# Fitting a minibinder to a helical surface of a Paenibacillus protein

A surface that mixes nonpolar and polar side chains poses a double problem: a binder must cover the former closely while compensating the latter for any water it displaces. The site studied here, on an NR LBD domain-containing protein from Paenibacillus, was largely helical and had this mixed character. All structures and outcomes below were computed, and none rested on a binding measurement.

Target sequence: MNHSTSIDECRDNMNKLLTIQERSPIQAKCMIKMQQLAQIHMNSAARMMHPTSAYVCILFSDRALEYMLKALYMEENNYMFPPPSFTLQDVIHLTAQDSVPDLDRVMFMHTIHFLAGCNDVSFLRLMRSSQLQKILNQVDEVLLHLSNRIASHPSESYRSIFPN

Starting minibinder, 89 residues: MSRRRERLERIIKLVVKLERAFFDIFMDAFHGDPPIDEDDVDRRMEEAARELVEEYREEYGDDDDDVEDLIERAIRLLKSFFLMFLGLD

Predicted structure:
């Protein structure tokens, strides 16, 4: 029996046993932390925005996107504890607006996640600074979009890593 | 509805197959002799996409126009993403 199965059972039990009133103070703090972690990862990616550290930028982007998705999940699901990871189907459902899928953003996020898990990233030596900047601009745009959907705690909203 | 969920799951499986195929084609070109022939990579990706879509249609039958548009858009987005790494603006 693997460790992740035990964690899933604990999550399911917490969601079944706790009312919204009991969950909301716990999850409100978690939502703030998740948005802060997303911001910290992207601030770090901005400092490391160079072709020689392209994989680290992709890894930090993938983690930032996951943290933001967890915050959005809690916002839209009555403060339920999120799963440890999201499938592509979960991401499609979470990012949809008025039941309309946002395929452009979903496919971009999925491709970032795919690259973050690759064993062979030697192709990144071909990447130029302008291409890495385009990727980080798109990640930044997705994070801004998702954070704007989180109405709770607007003072802790994600802020762009690219100043106007 | 369970039919809408089954359709979504089938499309997701196709997208994952497309992503793997496109990445493998890209990496094969990257590990080959320079310079990388972008037109050849593009043609290989289009061929792989047609083969995977044909396999999908043989297994699940024809889909609505809306589903066909979603598949075509996913192919375009995935291909464009990997071709960006070849330095093509």
């Amino acid at each position: 029996m693997n460790h992740s199965t035990s964690i899933d059972e604990c999550r399911d039990n917490m969601n079944k046993l706790l009312t919204i009133q009991e969950r909301s103070p716990i999850q409100a703090k978690c939502m703030i932390k998740m948005q802060q972690l997303a911001q910290i990862h992207m601030n770090s990616a901005a400092r490391m925005m160079h072709p020689t550290s392209a994989y680290v930028c992709i890894l930090f982007s993938d983690r930032a996107l996951e943290y933001m998705l967890k915050a959005l999940y809690m916002e839209e699901n009555n403060y339920m504890f999120p799963p440890p990871s999201f499938t592509l189907q979960d991401v499609i459902h979470l990012t949809a607006q008025d039941s309309v899928p946002d395929l452009d953003r979903v496919m971009f996020m999925h491709t970032i996640h795919f690259l973050a898990g690759c064993n062979d990233v030697s192709f990144l030596r071909l990447m130029r600074s302008s291409q890495l900047q385009k990727i980080l601009n798109q990640v930044d745009e997705v994070l801004l979009h998702l954070s704007n959907r989180i109405a709770s705690h607007p003072s802790e909203s994600y802020r762009s890593i690219f100043p106007n | 509805m369970s039919r809408r969920r089954e359709r979504l799951e089938r499309i997701i499986k196709l997208v994952v197959k497309l992503e793997r195929a496109f990445f493998d084609i890209f990496m094969d070109a990257f590990h080959g002799d320079p310079p990388i022939d972008e037109d050849d990579v593009d043609r290989r990706m289009e061929e792989a996409a047609r083969e995977l879509v044909e396999e999908y249609r043989e297994e699940y039958g024809d889909d609505d126009d809306d589903v066909e548009d979603l598949i075509e858009r996913a192919i375009r987005l995935l291909k464009s993403f990997f071709l960006m790494f070849l330095g093509l603006d």

The binder initially engaged the target through its first and third helices. On helix 1, Ile12 met target Leu88 and Ile92, Glu19 hydrogen-bonded to target His110 and Thr111, and Phe23, Phe26, Met27 and Phe30 gathered around target Phe123. On helix 3, Leu77, Phe81, Met84 and Phe85 covered a patch that included target Met107, Phe108 and Ile135. Each variant was made from the running best and compared with it.

## Variant 1: M27L, F82I and L88H

With M27L, F82I and L88H, predicted affinity was higher, and this variant became the running best. Binder Leu27 kept methionine's contact with target Phe123 but no longer met target Asp120, a poor partner for a nonpolar group. Binder positions 82 and 88 were marginal to the interface before and after. The contacts did not reveal which replacement helped.

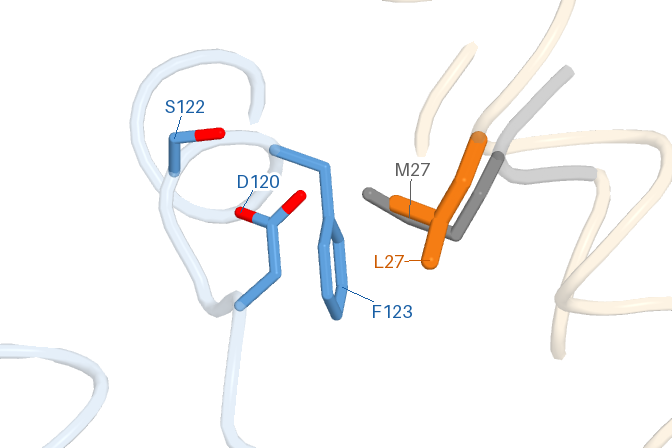
M27L is shown with the old side chain in gray, the new one in orange, and target Asp120, Ser122 and Phe123 in blue. The close-ups each come from a single predicted structure, whose polar contacts are dashed; the text follows the consensus of the predictions, so the two can differ.

## Variant 2: L8E and L77I

The pair L8E and L77I gave far lower predicted affinity, and the binder could not be placed reliably. Its Leu8 had rested against target Ile92 and Pro101, and its Leu77 against target Met107. A carboxylate among nonpolar neighbors may have been costly, although the two replacements were not separated.

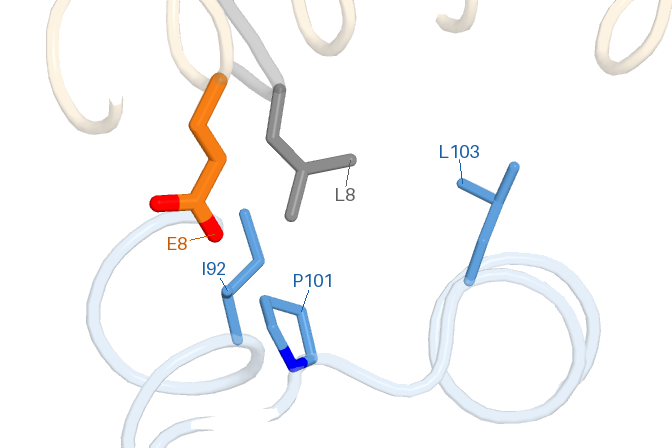
L8E is laid onto the earlier design's pose, with target Ile92, Pro101 and Leu103.

## Variant 3: F30L, M84K and F85V

Predicted affinity was much lower after F30L, M84K and F85V, with no dependable model of the complex. Binder Phe30 and Phe85 had both adjoined target Phe123, while binder Met84 lay against target Gln131 and Ile135. Losing two rings and adding a charge probably removed too much hydrophobic surface at once.

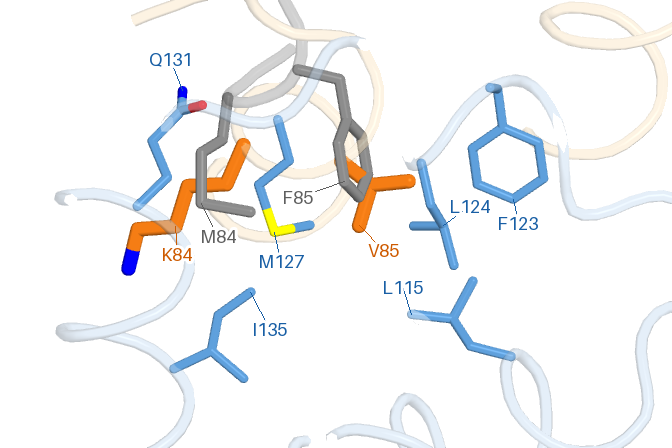
F85V and M84K appear with target Leu115, Phe123, Leu124, Met127, Gln131 and Ile135.

## Variant 4: E9A, I12T and F26I

Together, E9A, I12T and F26I lowered predicted affinity. Binder Ala9 lost the hydrogen bond to target Gln89, and the smaller, more polar Thr12 gave up target Leu88 and Leu103. The binder shifted, its position 26 traded target Phe123 for Phe114, and its Glu19 lost the bond to target Thr111. Any of these changes could have contributed.

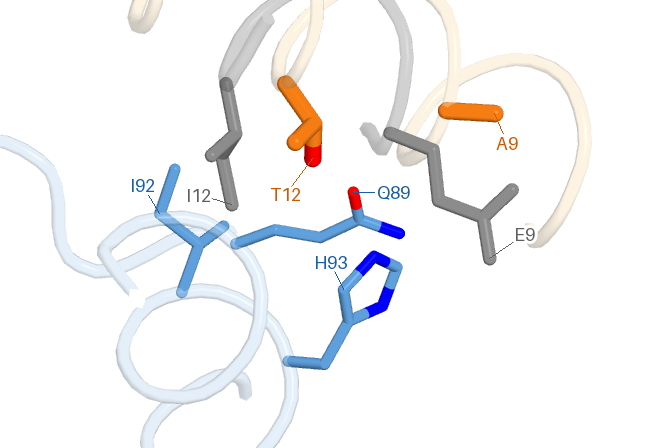
I12T and E9A are shown with target Gln89, Ile92 and His93, with the old binder laid onto the new pose.

## Variant 5: R5Y and F26D

The variant carrying R5Y and F26D had lower predicted affinity. Binder Tyr5 spread across target Ile92, His93, Ala96, Ser99 and Pro101, whereas arginine had only grazed the surface. However, binder Asp26 left target Phe123, and binder Glu9 lost its bond to target Gln89. These losses may have outweighed the tyrosine's added coverage.

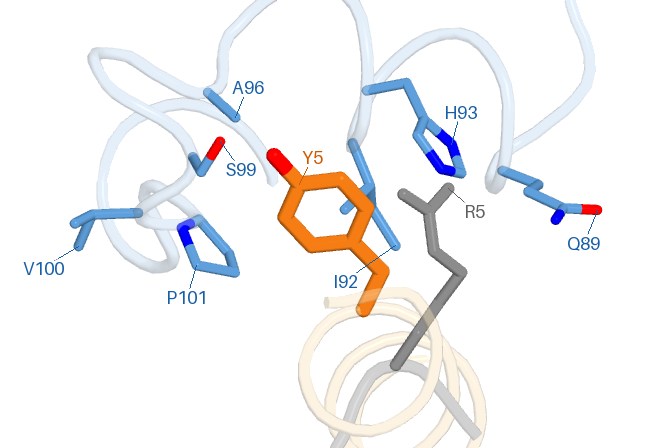
R5Y is drawn with target residues including Ile92, His93, Ala96, Ser99 and Pro101.

## Variant 6: F30E and L77I

Higher predicted affinity followed F30E and L77I, and both were carried forward. The binder settled into a shifted pose, with Ile77 meeting target Leu103 and Asp104 as well as the Met107 that leucine had touched. Binder Glu30 abandoned phenylalanine's contacts around target Phe123, which were evidently dispensable here. Better seating of helix 3 was one possible explanation. The result also made L8E the likelier cause of the loss in variant 2.

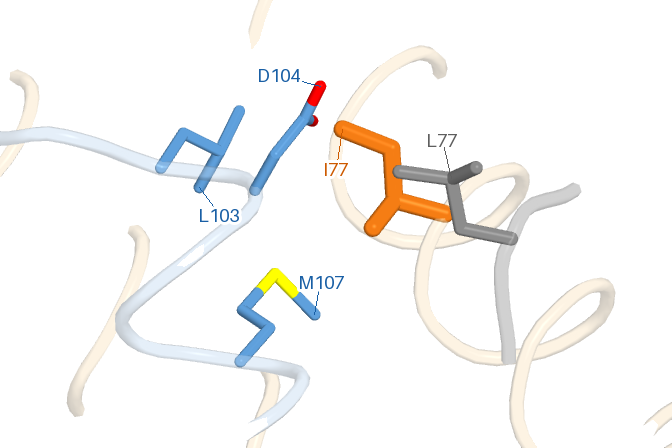
L77I appears with target Leu103, Asp104 and Met107.

## Variant 7: F23W and F81I

F23W and F81I raised predicted affinity, giving a new running best. Binder Trp23 offered a broader ring to target Phe114, Leu115 and Phe123, while giving up target Thr111. Binder Ile81 picked up that threonine, kept target Met107 and Phe108, and left target Asp104. The larger and smaller side chains may have fitted the surface better as a pair, but neither was tested alone.

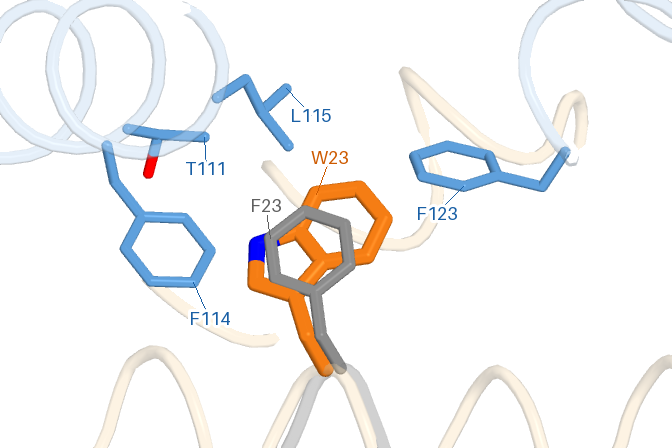
F23W is shown with target Thr111, Phe114, Leu115 and Phe123.

## Variant 8: L8E, E19R and D89V

Combining L8E, E19R and D89V made predicted affinity far lower. Binder Arg19 still touched target Phe114 but lost glutamate's hydrogen bonds to target His110 and Thr111, plausibly because arginine donates such bonds rather than accepting them. The pose also moved, binder position 8 exchanged target Pro101 for Ile92, and binder Val89 could not keep the salt bridge to target Lys134.

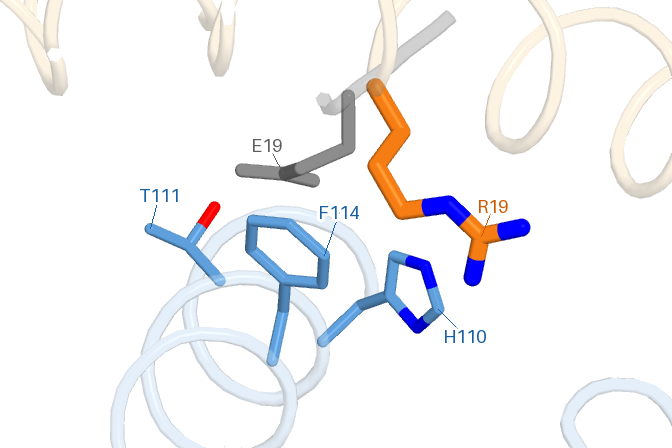
E19R is drawn with target His110, Thr111 and Phe114.

## Variant 9: F26M and P34E

Predicted affinity was lower with F26M and P34E. Neither binder position held a lasting contact with the target before or after, so the interface offered no explanation. Proline restricts the backbone, and its removal may have loosened the binder's loop.

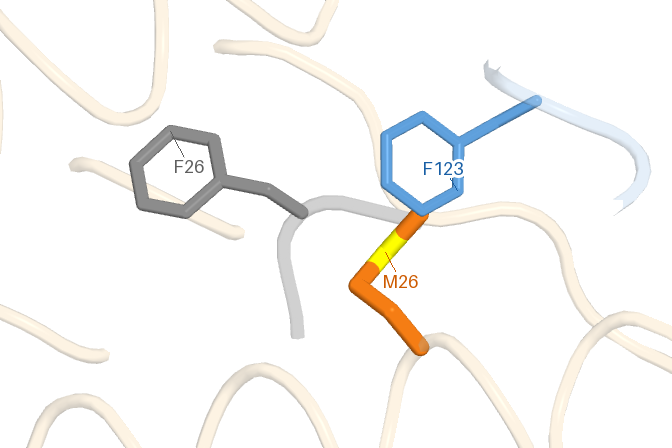
F26M appears with target Phe123, with the old binder laid onto the new pose.

## Variant 10: V16T, L27D and H31D

The replacements V16T, L27D and H31D led to lower predicted affinity. Binder Thr16, close to valine in shape, retained target Leu88 and His110. Binder Asp27 lost leucine's contact with target Phe123, and Asp31 lost histidine's faint one. Bringing negative charge toward that nonpolar patch was a plausible cost, as was partly burying the new hydroxyl.

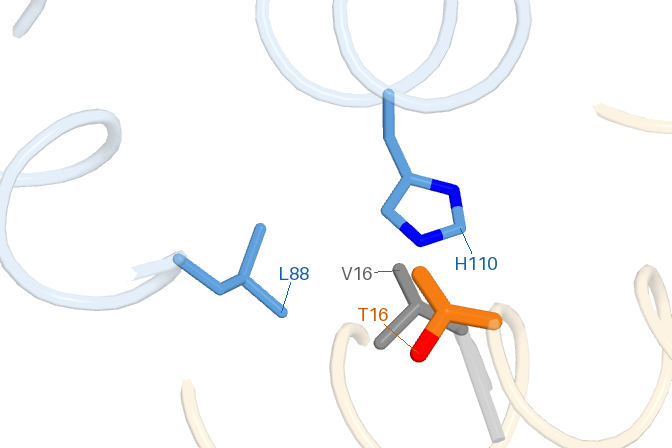
V16T is shown with target Leu88 and His110.

## Variant 11: E6R and D89V

E6R and D89V left predicted affinity essentially unchanged, and neither was kept. Binder position 6 stayed off the interface. Binder Val89 gave up the salt bridge to target Lys134, while another formed between binder Arg73 and target Asp104. The terminal bridge was therefore probably either of modest value or compensated.

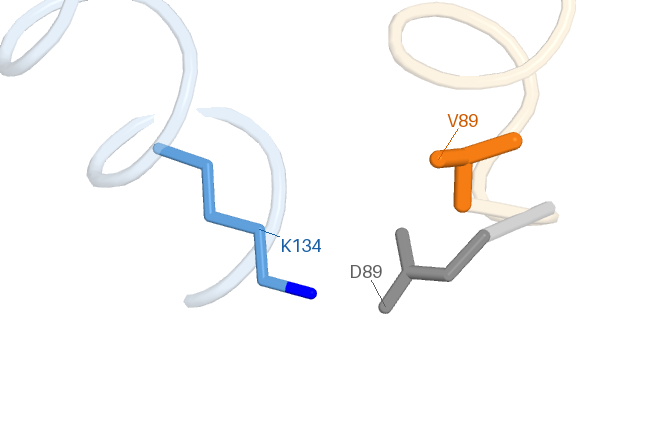
D89V is drawn with target Lys134.

## Variant 12: E19R and M84L

Much lower predicted affinity resulted from E19R and M84L. Binder Arg19 again lacked the bonds to target His110 and Thr111. Binder Leu84 kept target Ile135 but met Lys134 in place of the Phe108 reached by the longer methionine. The parallel with variant 8 pointed toward position 19, without clearing M84L.

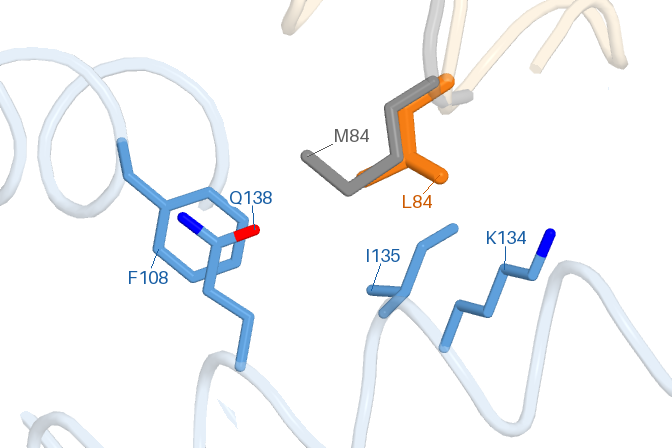
M84L appears with target Phe108, Lys134, Ile135 and Gln138.

## Variant 13: K13V, E19L and I81H

With K13V, E19L and I81H, predicted affinity was far lower. Binder Val13 lost lysine's hydrogen bond to target Gln89, and binder Leu19 lay against target Met107 and His110 without glutamate's bonds. Binder His81 kept target Met107 and Phe108 but lost Thr111. Polarity had apparently been removed where it had partners and added beside nonpolar groups.

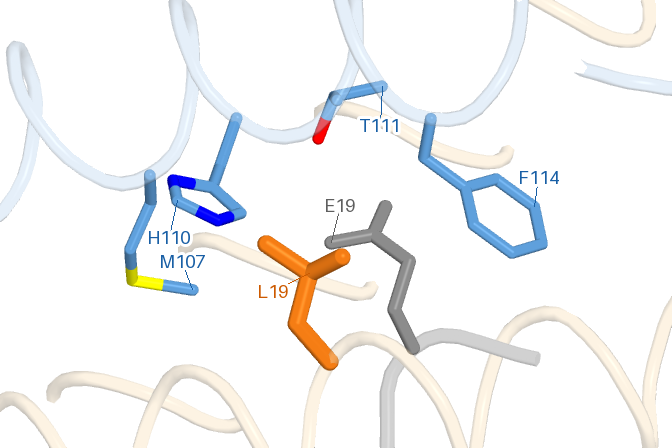
E19L is shown with target Met107, His110, Thr111 and Phe114.

## Variant 14: V16N and L78V

V16N and L78V lowered predicted affinity sharply and left the binding mode uncertain. Binder Val16 had sat against target Leu88 and His110, whereas binder Leu78 had only brushed target Met107 and Thr111. Burying an amide may have been unfavorable, and valine, a weaker helix former than leucine, may have unsettled helix 3.

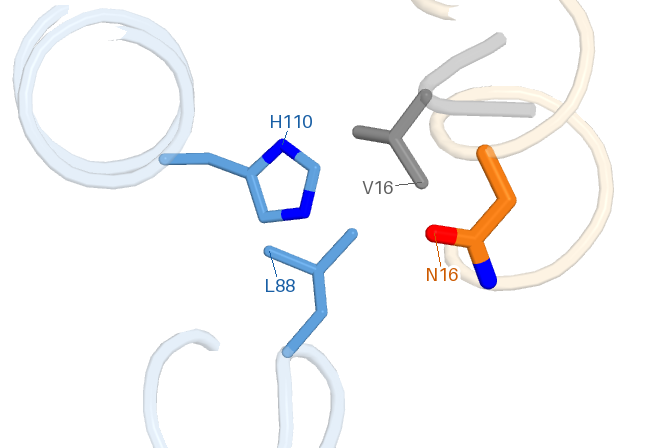
V16N is drawn with target Leu88 and His110.

## Variant 15: K13R and V16F

Predicted affinity was much lower for K13R with V16F. Binder Arg13 lost the hydrogen bond to target Gln89, while binder Phe16 kept target His110 but exchanged Leu88 for Met107. Binder Glu19 also fitted less closely against target His110 and Thr111, suggesting that the ring crowded its neighbor one helical turn away.

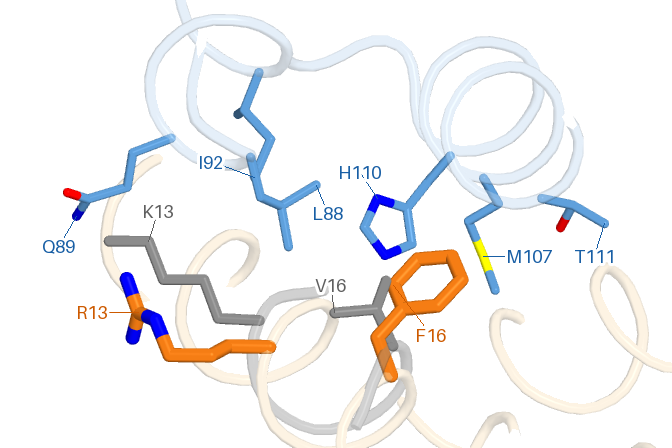
V16F and K13R appear with target Leu88, Gln89, Ile92, Met107, His110 and Thr111.

## Variant 16: E19I and F85Y

The combination of E19I and F85Y had far lower predicted affinity, and no trustworthy pose emerged. Isoleucine could not supply glutamate's bonds to target His110 and Thr111. Binder Phe85 had nestled among target Ile58, Thr111, Ile112, Leu115 and Ile135, a mostly nonpolar pocket where tyrosine's hydroxyl might have lacked room or a partner. Either replacement could have been responsible.

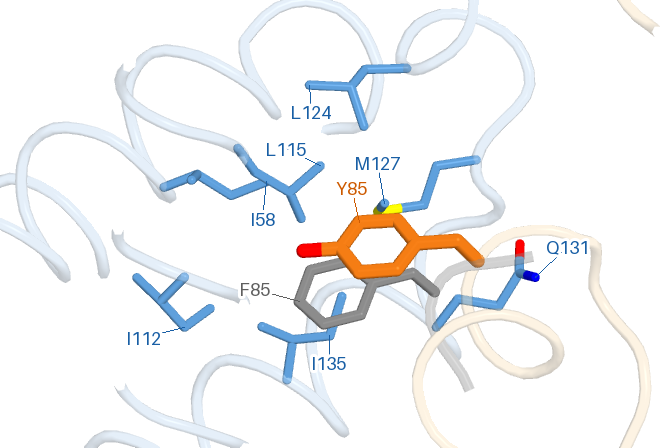
F85Y is shown with target residues including Ile58, Ile112, Leu115 and Ile135.

## Variant 17: L8E and E19R

L8E with E19R gave lower predicted affinity. In a shifted pose, binder Glu8 left target Pro101 for Ile92 and a hydrogen bond to target His93. That bond apparently did not repay those lost between binder position 19 and target His110 and Thr111. The decline was milder than in variant 8, which differed only by D89V, so the terminal aspartate may have mattered more in an already disturbed interface.

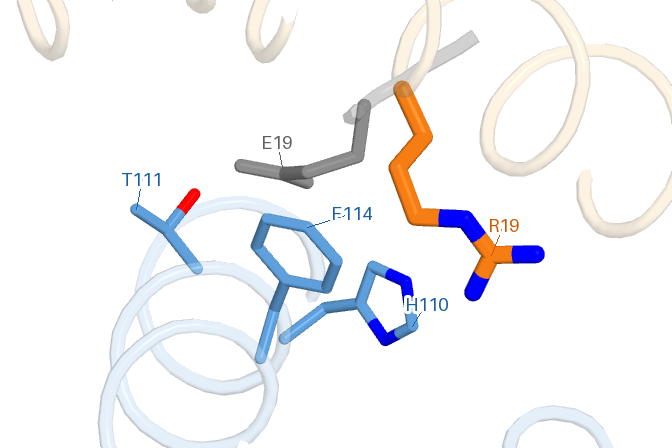
E19R appears with target His110, Thr111 and Phe114.

## Variant 18: K13I, E19D and L27I

After K13I, E19D and L27I, predicted affinity was far lower. Binder Asp19 kept the charge and the bond to target His110 but, one methylene shorter, missed target Thr111. Binder Ile13 lost the bond to target Gln89, while binder Ile27 still met target Phe123. Reach at position 19 probably mattered, though K13I could have shared the cost.

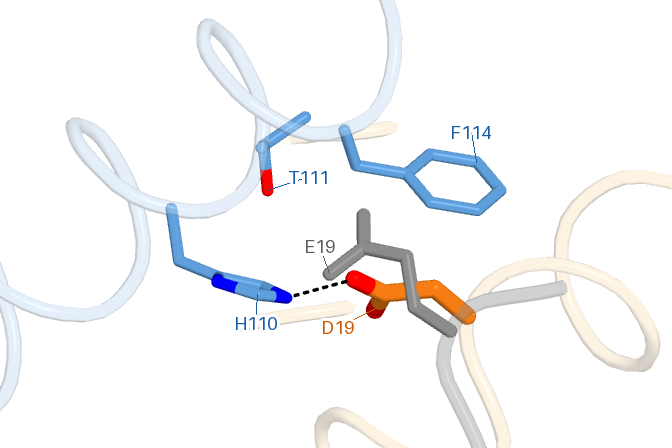
E19D is drawn with target His110, Thr111 and Phe114.

## The final design and what the predictions favored

Variant 7 was the best overall, with far higher predicted affinity than the start. It carried F23W, M27L, F30E, L77I, F81I, F82I and L88H.

Final sequence: MSRRRERLERIIKLVVKLERAFWDIFLDAEHGDPPIDEDDVDRRMEEAARELVEEYREEYGDDDDDVEDLIERAIRILKSIILMFLGHD

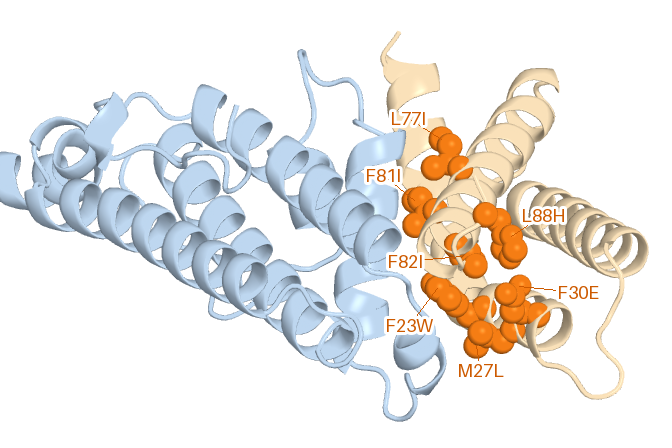
The whole final complex shows the target in pale blue, the binder in pale orange, and the side chains that differ from the start as orange spheres.

The predictions favored a largely hydrophobic face on two helices, with a few well-placed polar groups. Because replacements always came in groups, the preferences at single positions remained inferences. The most consistent was glutamate at binder position 19, long enough to hydrogen-bond to both target His110 and Thr111. Elsewhere on helix 1, the favored pattern had nonpolar Leu8 and Ile12 over target Ile92, Pro101 and Leu103, Lys13 bonded to target Gln89, compact Val16 beside target Leu88, and aromatic Trp23 with aliphatic Leu27 against target Phe123. On helix 3, it had branched Ile77 and Ile81 around target Met107, flexible Met84 across target Phe108 and Ile135, and Phe85 in the nonpolar pocket.

The predictions tolerated charge at binder position 30. They disfavored variants that replaced binder Glu19, Lys13 or Phe85, put acids at binder positions 8, 26 or 27, or made binder position 16 bulky or polar.